Engineer: The target is profilin from Rhabditomorpha: MSGWDAYINTITGASPAIKRAAIVDGTSGAVWARTQDANTFSATEAELKKFVSLFDNLSDVPAQGADLEDVHYIVPRTEENLIFGKKDKSGFFAAKTKSAVLIAVYEGENQVSAQVRASVEKLAKYLESIGY

The starting design is an 80-residue minibinder: MKKYKKISKKEYEKILNELVEKLEKKYGKRKIIRYIVKKVIDQVLKAGEDPKEYLLDNMEDLYDFFVSSPDFEKEFEESQ

Co-folded model of the target and the binder:
């Protein structure tokens, strides 16, 4: 098991509401790790390349929204190195580190968005501290 | 891609007031609720979503995200 796969388990283990997760290259969108099998994170690398480029100009992101897994999300606002998207009862948080973008997709009526955000930001902070 | 929904000024104001009234009862922060609705409703309409359905269903997550932002207090004060 790669160390990146262990980090996926850290993200999904933070809340049962987190259904899918990925860690991708912060420039190319290449997948370093993702949830697989029954909860496969299905964004293509072409979609992920476009997605990670949103971090290049965060102030423009709310005007265009974001696409993941062929779902269009409304992005209400962005913060430094953080994108939050919502569609119906599903949402995502994506946090950028120096080298990577961490993505968690959550679903369900019992939304725990604060837990999802904290999970992604905590791991992003840790990865930054060890050089990623 | 969903089509942008166009609504009249009267319909827009009705949606805004209804949302603010319902959500203020739950959260008790009328000015903050109105601010968030105004910041998001145009994006919802542009995306082709029903503004009442989207904002009522998602306000808890939206509220938490907006008020937890480091810059929110400054942005909110400047908008008043």
């Amino acid at each position: 098991m790669s160390g990146w796969d262990a980090y996926i388990n850290t993200i999904t283990g933070a809340s049962p509401a987190i259904k899918r997760a990925a860690i991708v290259d912060g420039t190319s969108g290449a997948v370093w790790a993702r949830t697989q099998d029954a909860n496969t994170f299905s964004a293509t690398e072409a979609e992920l390349k476009k997605f990670v480029s949103l971090f290049d100009n965060l102030s423009d992101v709310p005007a265009q929204g974001a696409d993941l897994e062929d779902v269009h999300y409304i992005v209400p606002r962005t913060e430094e190195n953080l994108i939050f998207g919502k569609k119906d009862k599903s949402g995502f948080f994506a946090a950028k580190t120096k080298s990577a973008v961490l993505i968690a997709v959550y679903e369900g009526e019992n939304q725990v968005s604060a837990q999802v955000r904290a999970s992604v930001e905590k791991l992003a902070k840790y990865l930054e501290s060890i050089g990623y | 891609m969903k089509k942008y929904k166009k609504i009249s000024k009267k319909e827009y104001e009705k949606i805004l007031n209804e949302l603010v009234e319902k959500l203020e009862k739950k959260y008790g922060k009328r000015k903050i609720i109105r601010y968030i609705v105004k910041k998001v409703i145009d994006q919802v309409l542009k995306a082709g979503e029903d503004p009442k359905e989207y904002l009522l269903d998602n306000m808890e997550d939206l509220y938490d995200f907006f008020v937890s932002s480091p810059d929110f207090e400054k942005e909110f004060e400047e908008s008043q």

Analyst: All the structures and binding effects we discuss are computed predictions, not measurements.

Engineer: What does F65→Y do in the binder's third helix?

Analyst: It gives a better predicted binder and becomes the baseline. Tyrosine keeps the ring against target R77, F84 and F93, gives up contact with L82 and R117, and adds a hydrogen bond to E79. A ring with a polar tip probably suits this greasy patch with its charged rim.

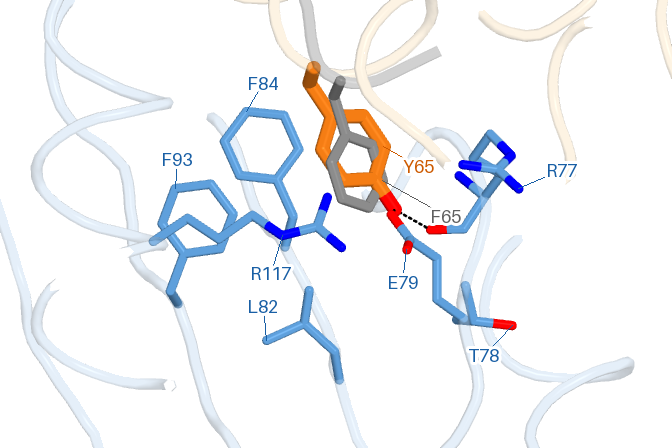
F65→Y near target R77, E79, F84 and F93, with the old side chain gray, the new one orange and target residues blue. Here and below, any dashes link polar atoms that lie close in one sampled model; the text follows the consensus of the predictions, so the two can differ.

Engineer: What about K2→R with F66→H?

Analyst: Predicted affinity is about the same, so the baseline stays. Neither residue at binder position 2 holds a steady contact, and histidine rests against target P76 and R77 as phenylalanine does.

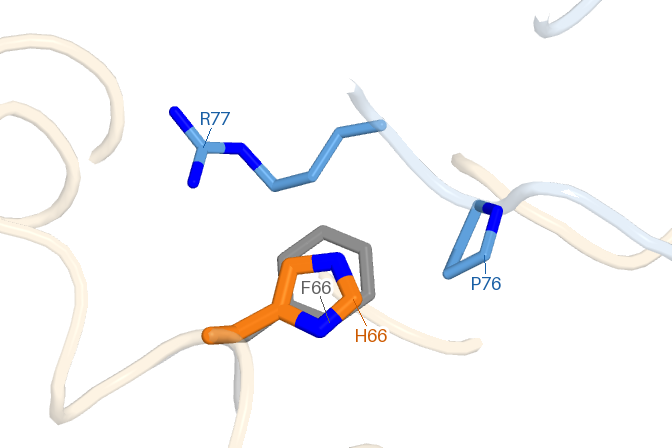
F66→H beside target P76 and R77.

Engineer: And Q43→I with A47→N, in the second helix?

Analyst: The pair is expected to help, and both carry forward. Isoleucine trades glutamine's contact with target I74 and hydrogen bond to the V75 backbone for nonpolar contact with P76, while still touching P62. Where alanine only grazes the target, asparagine hydrogen-bonds to H72 and the P62 backbone and lies against I74. Either change could be responsible.

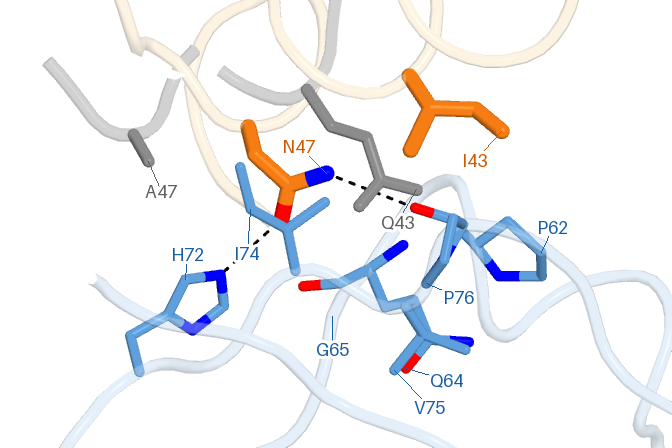
Q43→I and A47→N among target P62, H72, I74, V75 and P76.

Engineer: Suppose we combine N47→A and Y65→F.

Analyst: Predicted affinity is lower, and we keep the baseline. These reversions remove the side-chain hydrogen bonds to target H72, the P62 backbone and E79. Phenylalanine regains contact with target L82 and R117, but that apparently does not compensate.

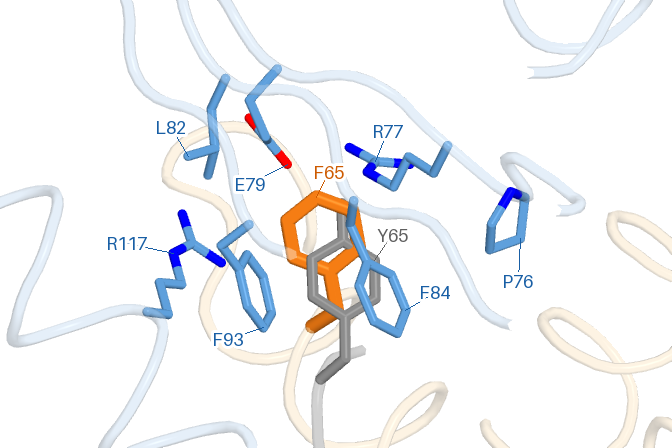
Y65→F near target R77, E79, L82, F84, F93 and R117.

Engineer: How do V44→K and E60→D fare?

Analyst: That mutant is a poorer predicted binder and is dropped. Aspartate gains a hydrogen bond to target Q111, which glutamate hardly reaches. Lysine still touches target I74, but neighboring binder I43 loses target P62 and P76. A charge may fit this nonpolar stretch badly, though the changes are not separated.

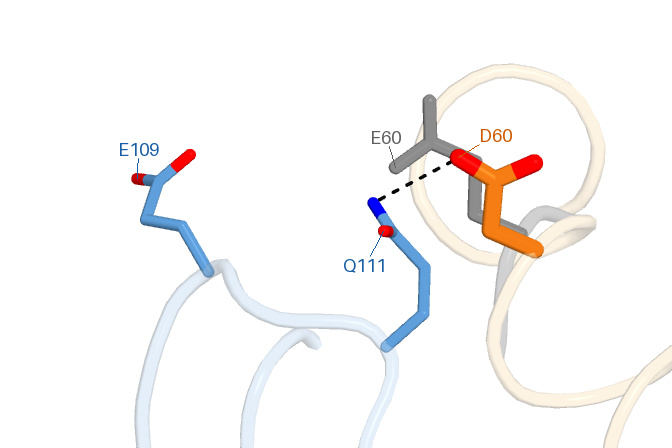
E60→D near target E109 and Q111.

Engineer: What happens with N47→Q and S69→W?

Analyst: Predicted affinity is much lower, so neither stays. The longer glutamine keeps the bond to target H72 but moves its backbone hydrogen bond from P62 to A63. Tryptophan replaces serine's hydrogen bonds to target R77, E79 and R117 with bulk against those charged residues. The salt bridge from binder E49 to target K87 also disappears. Either change could drive the loss.

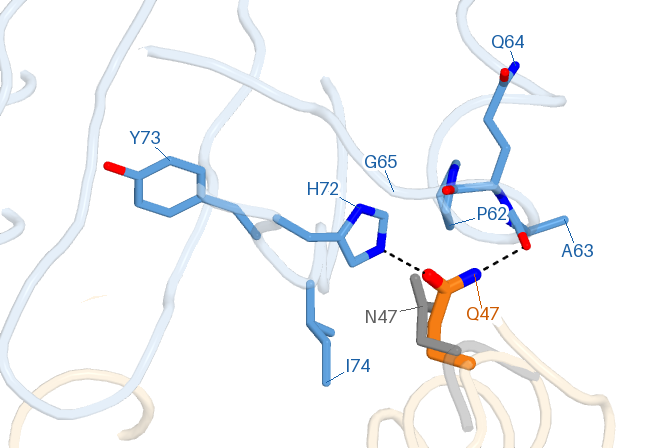
N47→Q near target P62, A63, Q64, H72 and I74.

Engineer: And D57→I alone?

Analyst: Predicted binding is essentially unchanged, as is the baseline. Aspartate has no steady partner, while isoleucine touches target D88. Binder K2 gains a hydrogen bond to target H72 and binder E49 loses its salt bridge, so the effects may cancel.

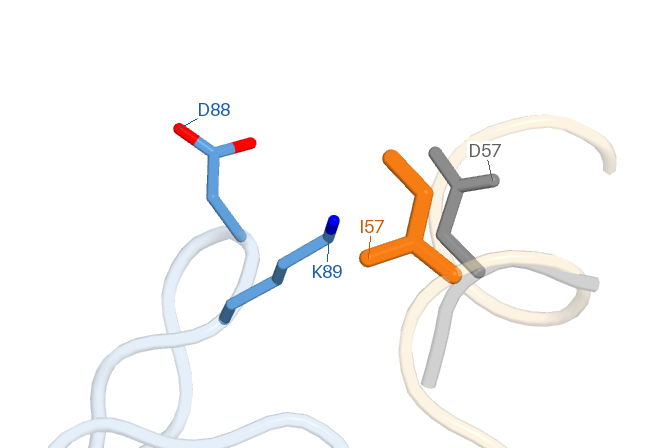
D57→I beside target D88 and K89.

Engineer: What about D64→N with S68→H?

Analyst: They are expected to make little difference and are left out. Asparagine stays against target Q111, exchanging aspartate's bonds to the S113 and A114 backbone for a hydrogen bond to S113. Histidine meets target A114 more fully than serine does, with no evident net benefit.

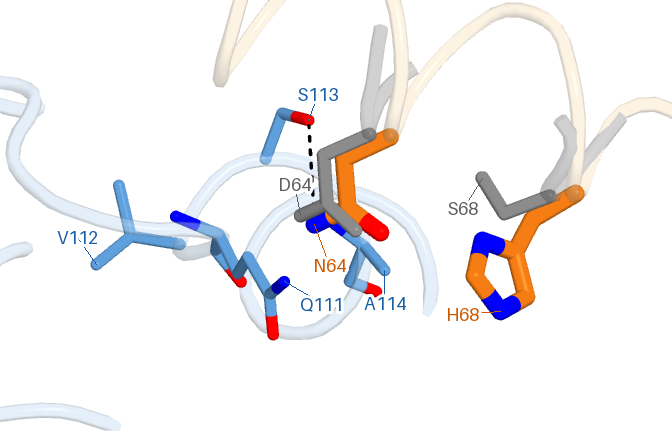
D64→N and S68→H near target Q111, S113 and A114.

Engineer: How about K29→R with N47→A?

Analyst: This is expected to hurt, and the baseline holds. Binder position 29 has no steady contact with either side chain. Alanine still touches target I74 but cannot hydrogen-bond to H72 or the P62 backbone, making it the likelier cause.

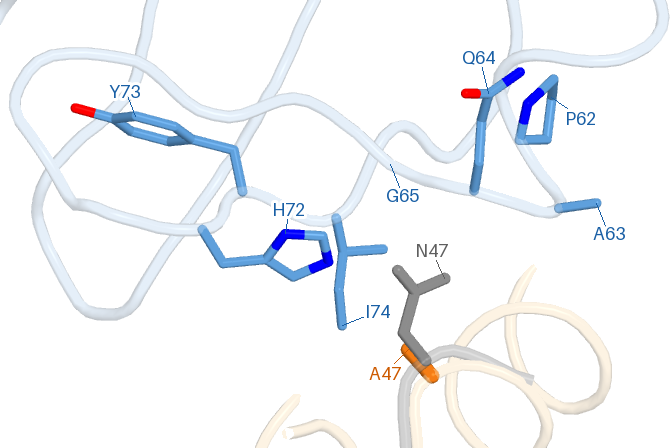
N47→A near target P62, H72 and I74.

Engineer: What do D61→K and S69→W do together?

Analyst: They give a far poorer predicted binder, which is discarded. Binder D61 forms a salt bridge with target K86 and hydrogen bonds with Y106 and S113. Lysine loses them all and only brushes target I74 as the binder shifts position, plausibly repelled by K86. Tryptophan again replaces serine's hydrogen bonds with bulk near target R77 and E79. Both mutants containing it fall sharply, so the charge reversal cannot take all the blame.

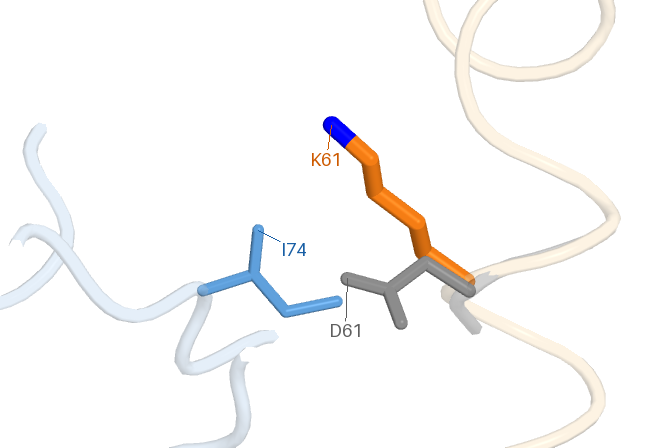
D61→K near target I74, with the old binder laid onto the new pose.

Engineer: And N47→A by itself?

Analyst: Predicted affinity is lower, so asparagine stays. The hydrogen bonds to target H72 and the P62 backbone vanish, and binder K46 loses touch with target A63. This isolates position 47 and suggests that its short amide helps secure the second helix.

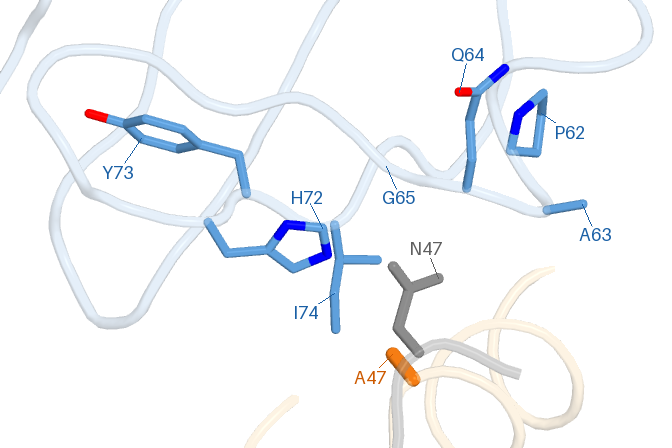
N47→A beside target P62, A63, H72 and I74.

Engineer: What comes of K2→Q with N58→F?

Analyst: The result is a poorer predicted binder, and we pass on it. Glutamine loses the contact that binder K2 makes with target H72 in this baseline. Phenylalanine lies against target K86 but cannot accept a hydrogen bond as asparagine does, and binder Y54 loses its hold on K86 too. That lysine may prefer a polar partner here, though position 2 could contribute.

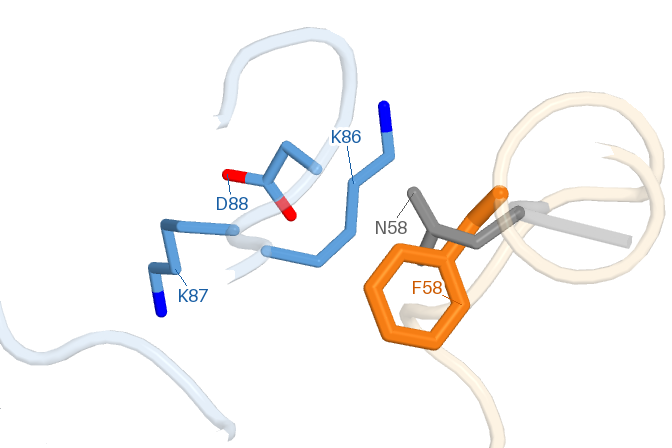
N58→F near target K86, K87 and D88.

Engineer: What about Y4→P and Y54→W?

Analyst: Predicted affinity is higher, making this the new baseline. Tryptophan lies against target I74 and K86 like tyrosine, but without the hydrogen bond to the K86 backbone. Binder position 4 has no steady contact before or after, although binder M1 now reaches target Q64 and H72. A broader ring or a rearranged chain end might help, but the contacts do not settle it.

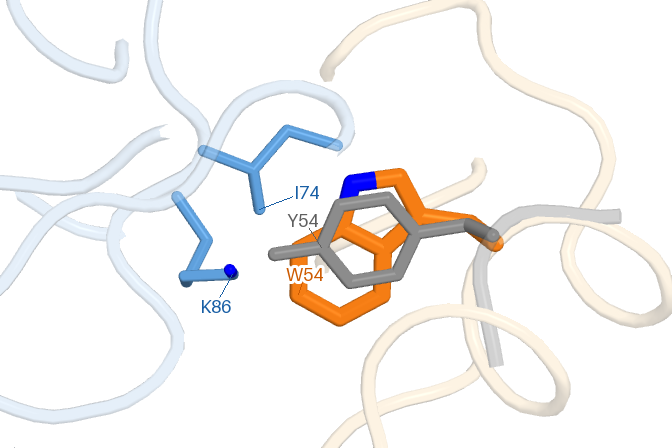
Y54→W beside target I74 and K86.

Engineer: And I32→H?

Analyst: Predicted affinity holds about level, and isoleucine remains. This position in the binder's second helix makes no steady target contact either way, which fits the lack of effect.

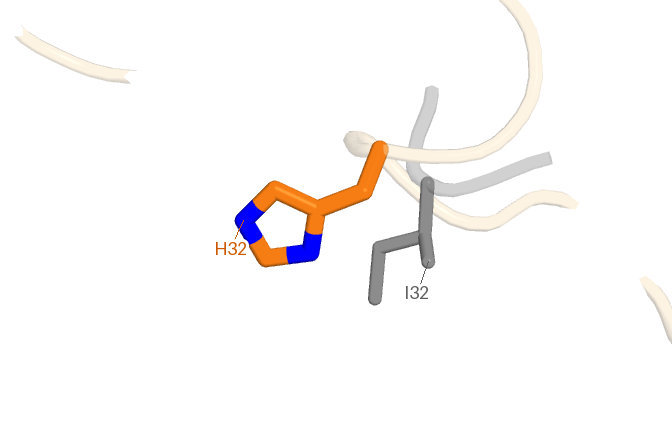
I32→H, with no target residue close enough to be drawn.

Engineer: How do W54→M and Y65→L compare with the baseline?

Analyst: They are expected to hurt and are not kept. Methionine still touches target I74 and K86. Leucine retains target R77 and F84 but loses E79, F93 and the hydrogen bond to the R77 backbone. Flat rings probably cover these surfaces better, though the cost cannot be divided between the positions.

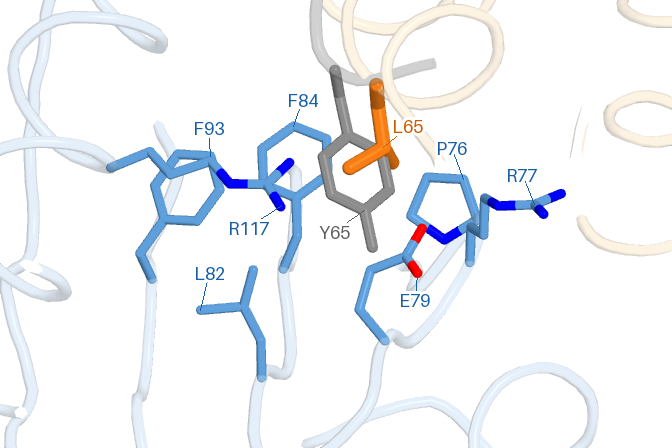
Y65→L near target R77, E79, F84 and F93.

Engineer: What about D57→I with S69→A?

Analyst: This is a better predicted binder, and both changes are adopted. Isoleucine, replacing an aspartate with no steady contact, skims target D88 and K89. Alanine gives up serine's hydrogen bonds to target R77 and E79, while binder D61 regains bonds to target V112 and S113. A small residue at 69 may let the helix settle. D57→I was neutral alone, which hints at alanine's role, but that was on a different baseline.

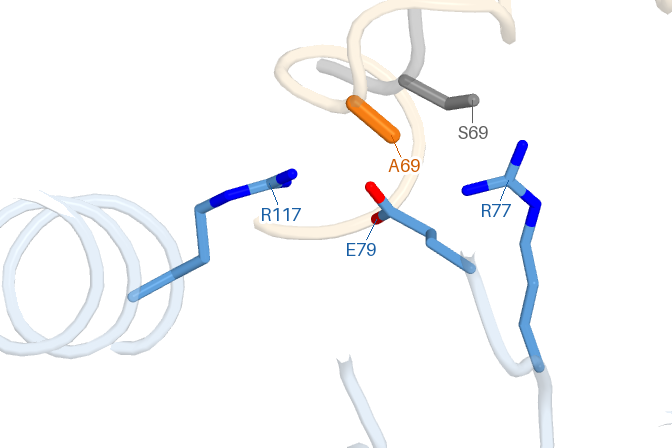
S69→A near target R77, E79 and R117.

Engineer: Which design is best overall?

Analyst: That last mutant, a far better predicted binder than the start, with a confidently modelled interface. It carries Y4→P, Q43→I, A47→N, Y54→W, D57→I, F65→Y and S69→A.

Its sequence is: MKKPKKISKKEYEKILNELVEKLEKKYGKRKIIRYIVKKVIDIVLKNGEDPKEWLLINMEDLYDYFVSAPDFEKEFEESQ

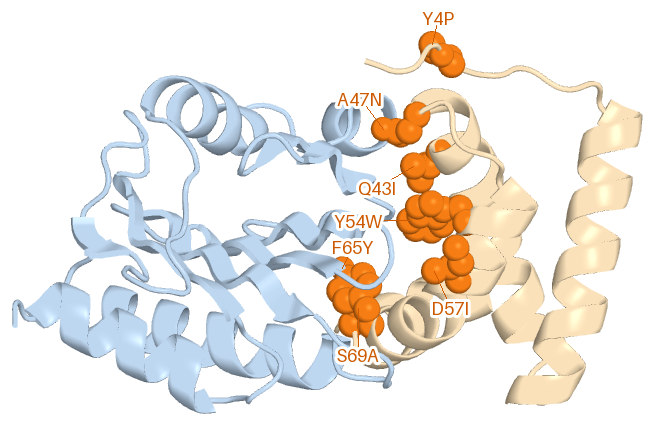
The final complex, with the target pale blue, the binder pale orange and side chains that differ from the start as orange spheres.

Engineer: So what does this target want from a binder?

Analyst: The predictions favor nonpolar cover with well-placed polar groups. The clearest preferences are tyrosine at binder 65, covering target F84 and F93 while bonding to E79, and asparagine at binder 47, reaching target H72 and the P62 backbone.

The evidence elsewhere comes from paired changes. It favors nonpolar residues at binder 43 and 44 against target P62, P76 and I74, and a large aromatic at binder 54 against target I74 and K86. That lysine suits asparagine at binder 58 and aspartate at 61, with the latter also bonding to target Y106 and S113. Binder 69 does best small.

The predictions argue against alanine at binder 47 and, less directly, lysine at 44 or 61, phenylalanine at 58, loss of the rings at 54 and 65, and tryptophan at 69.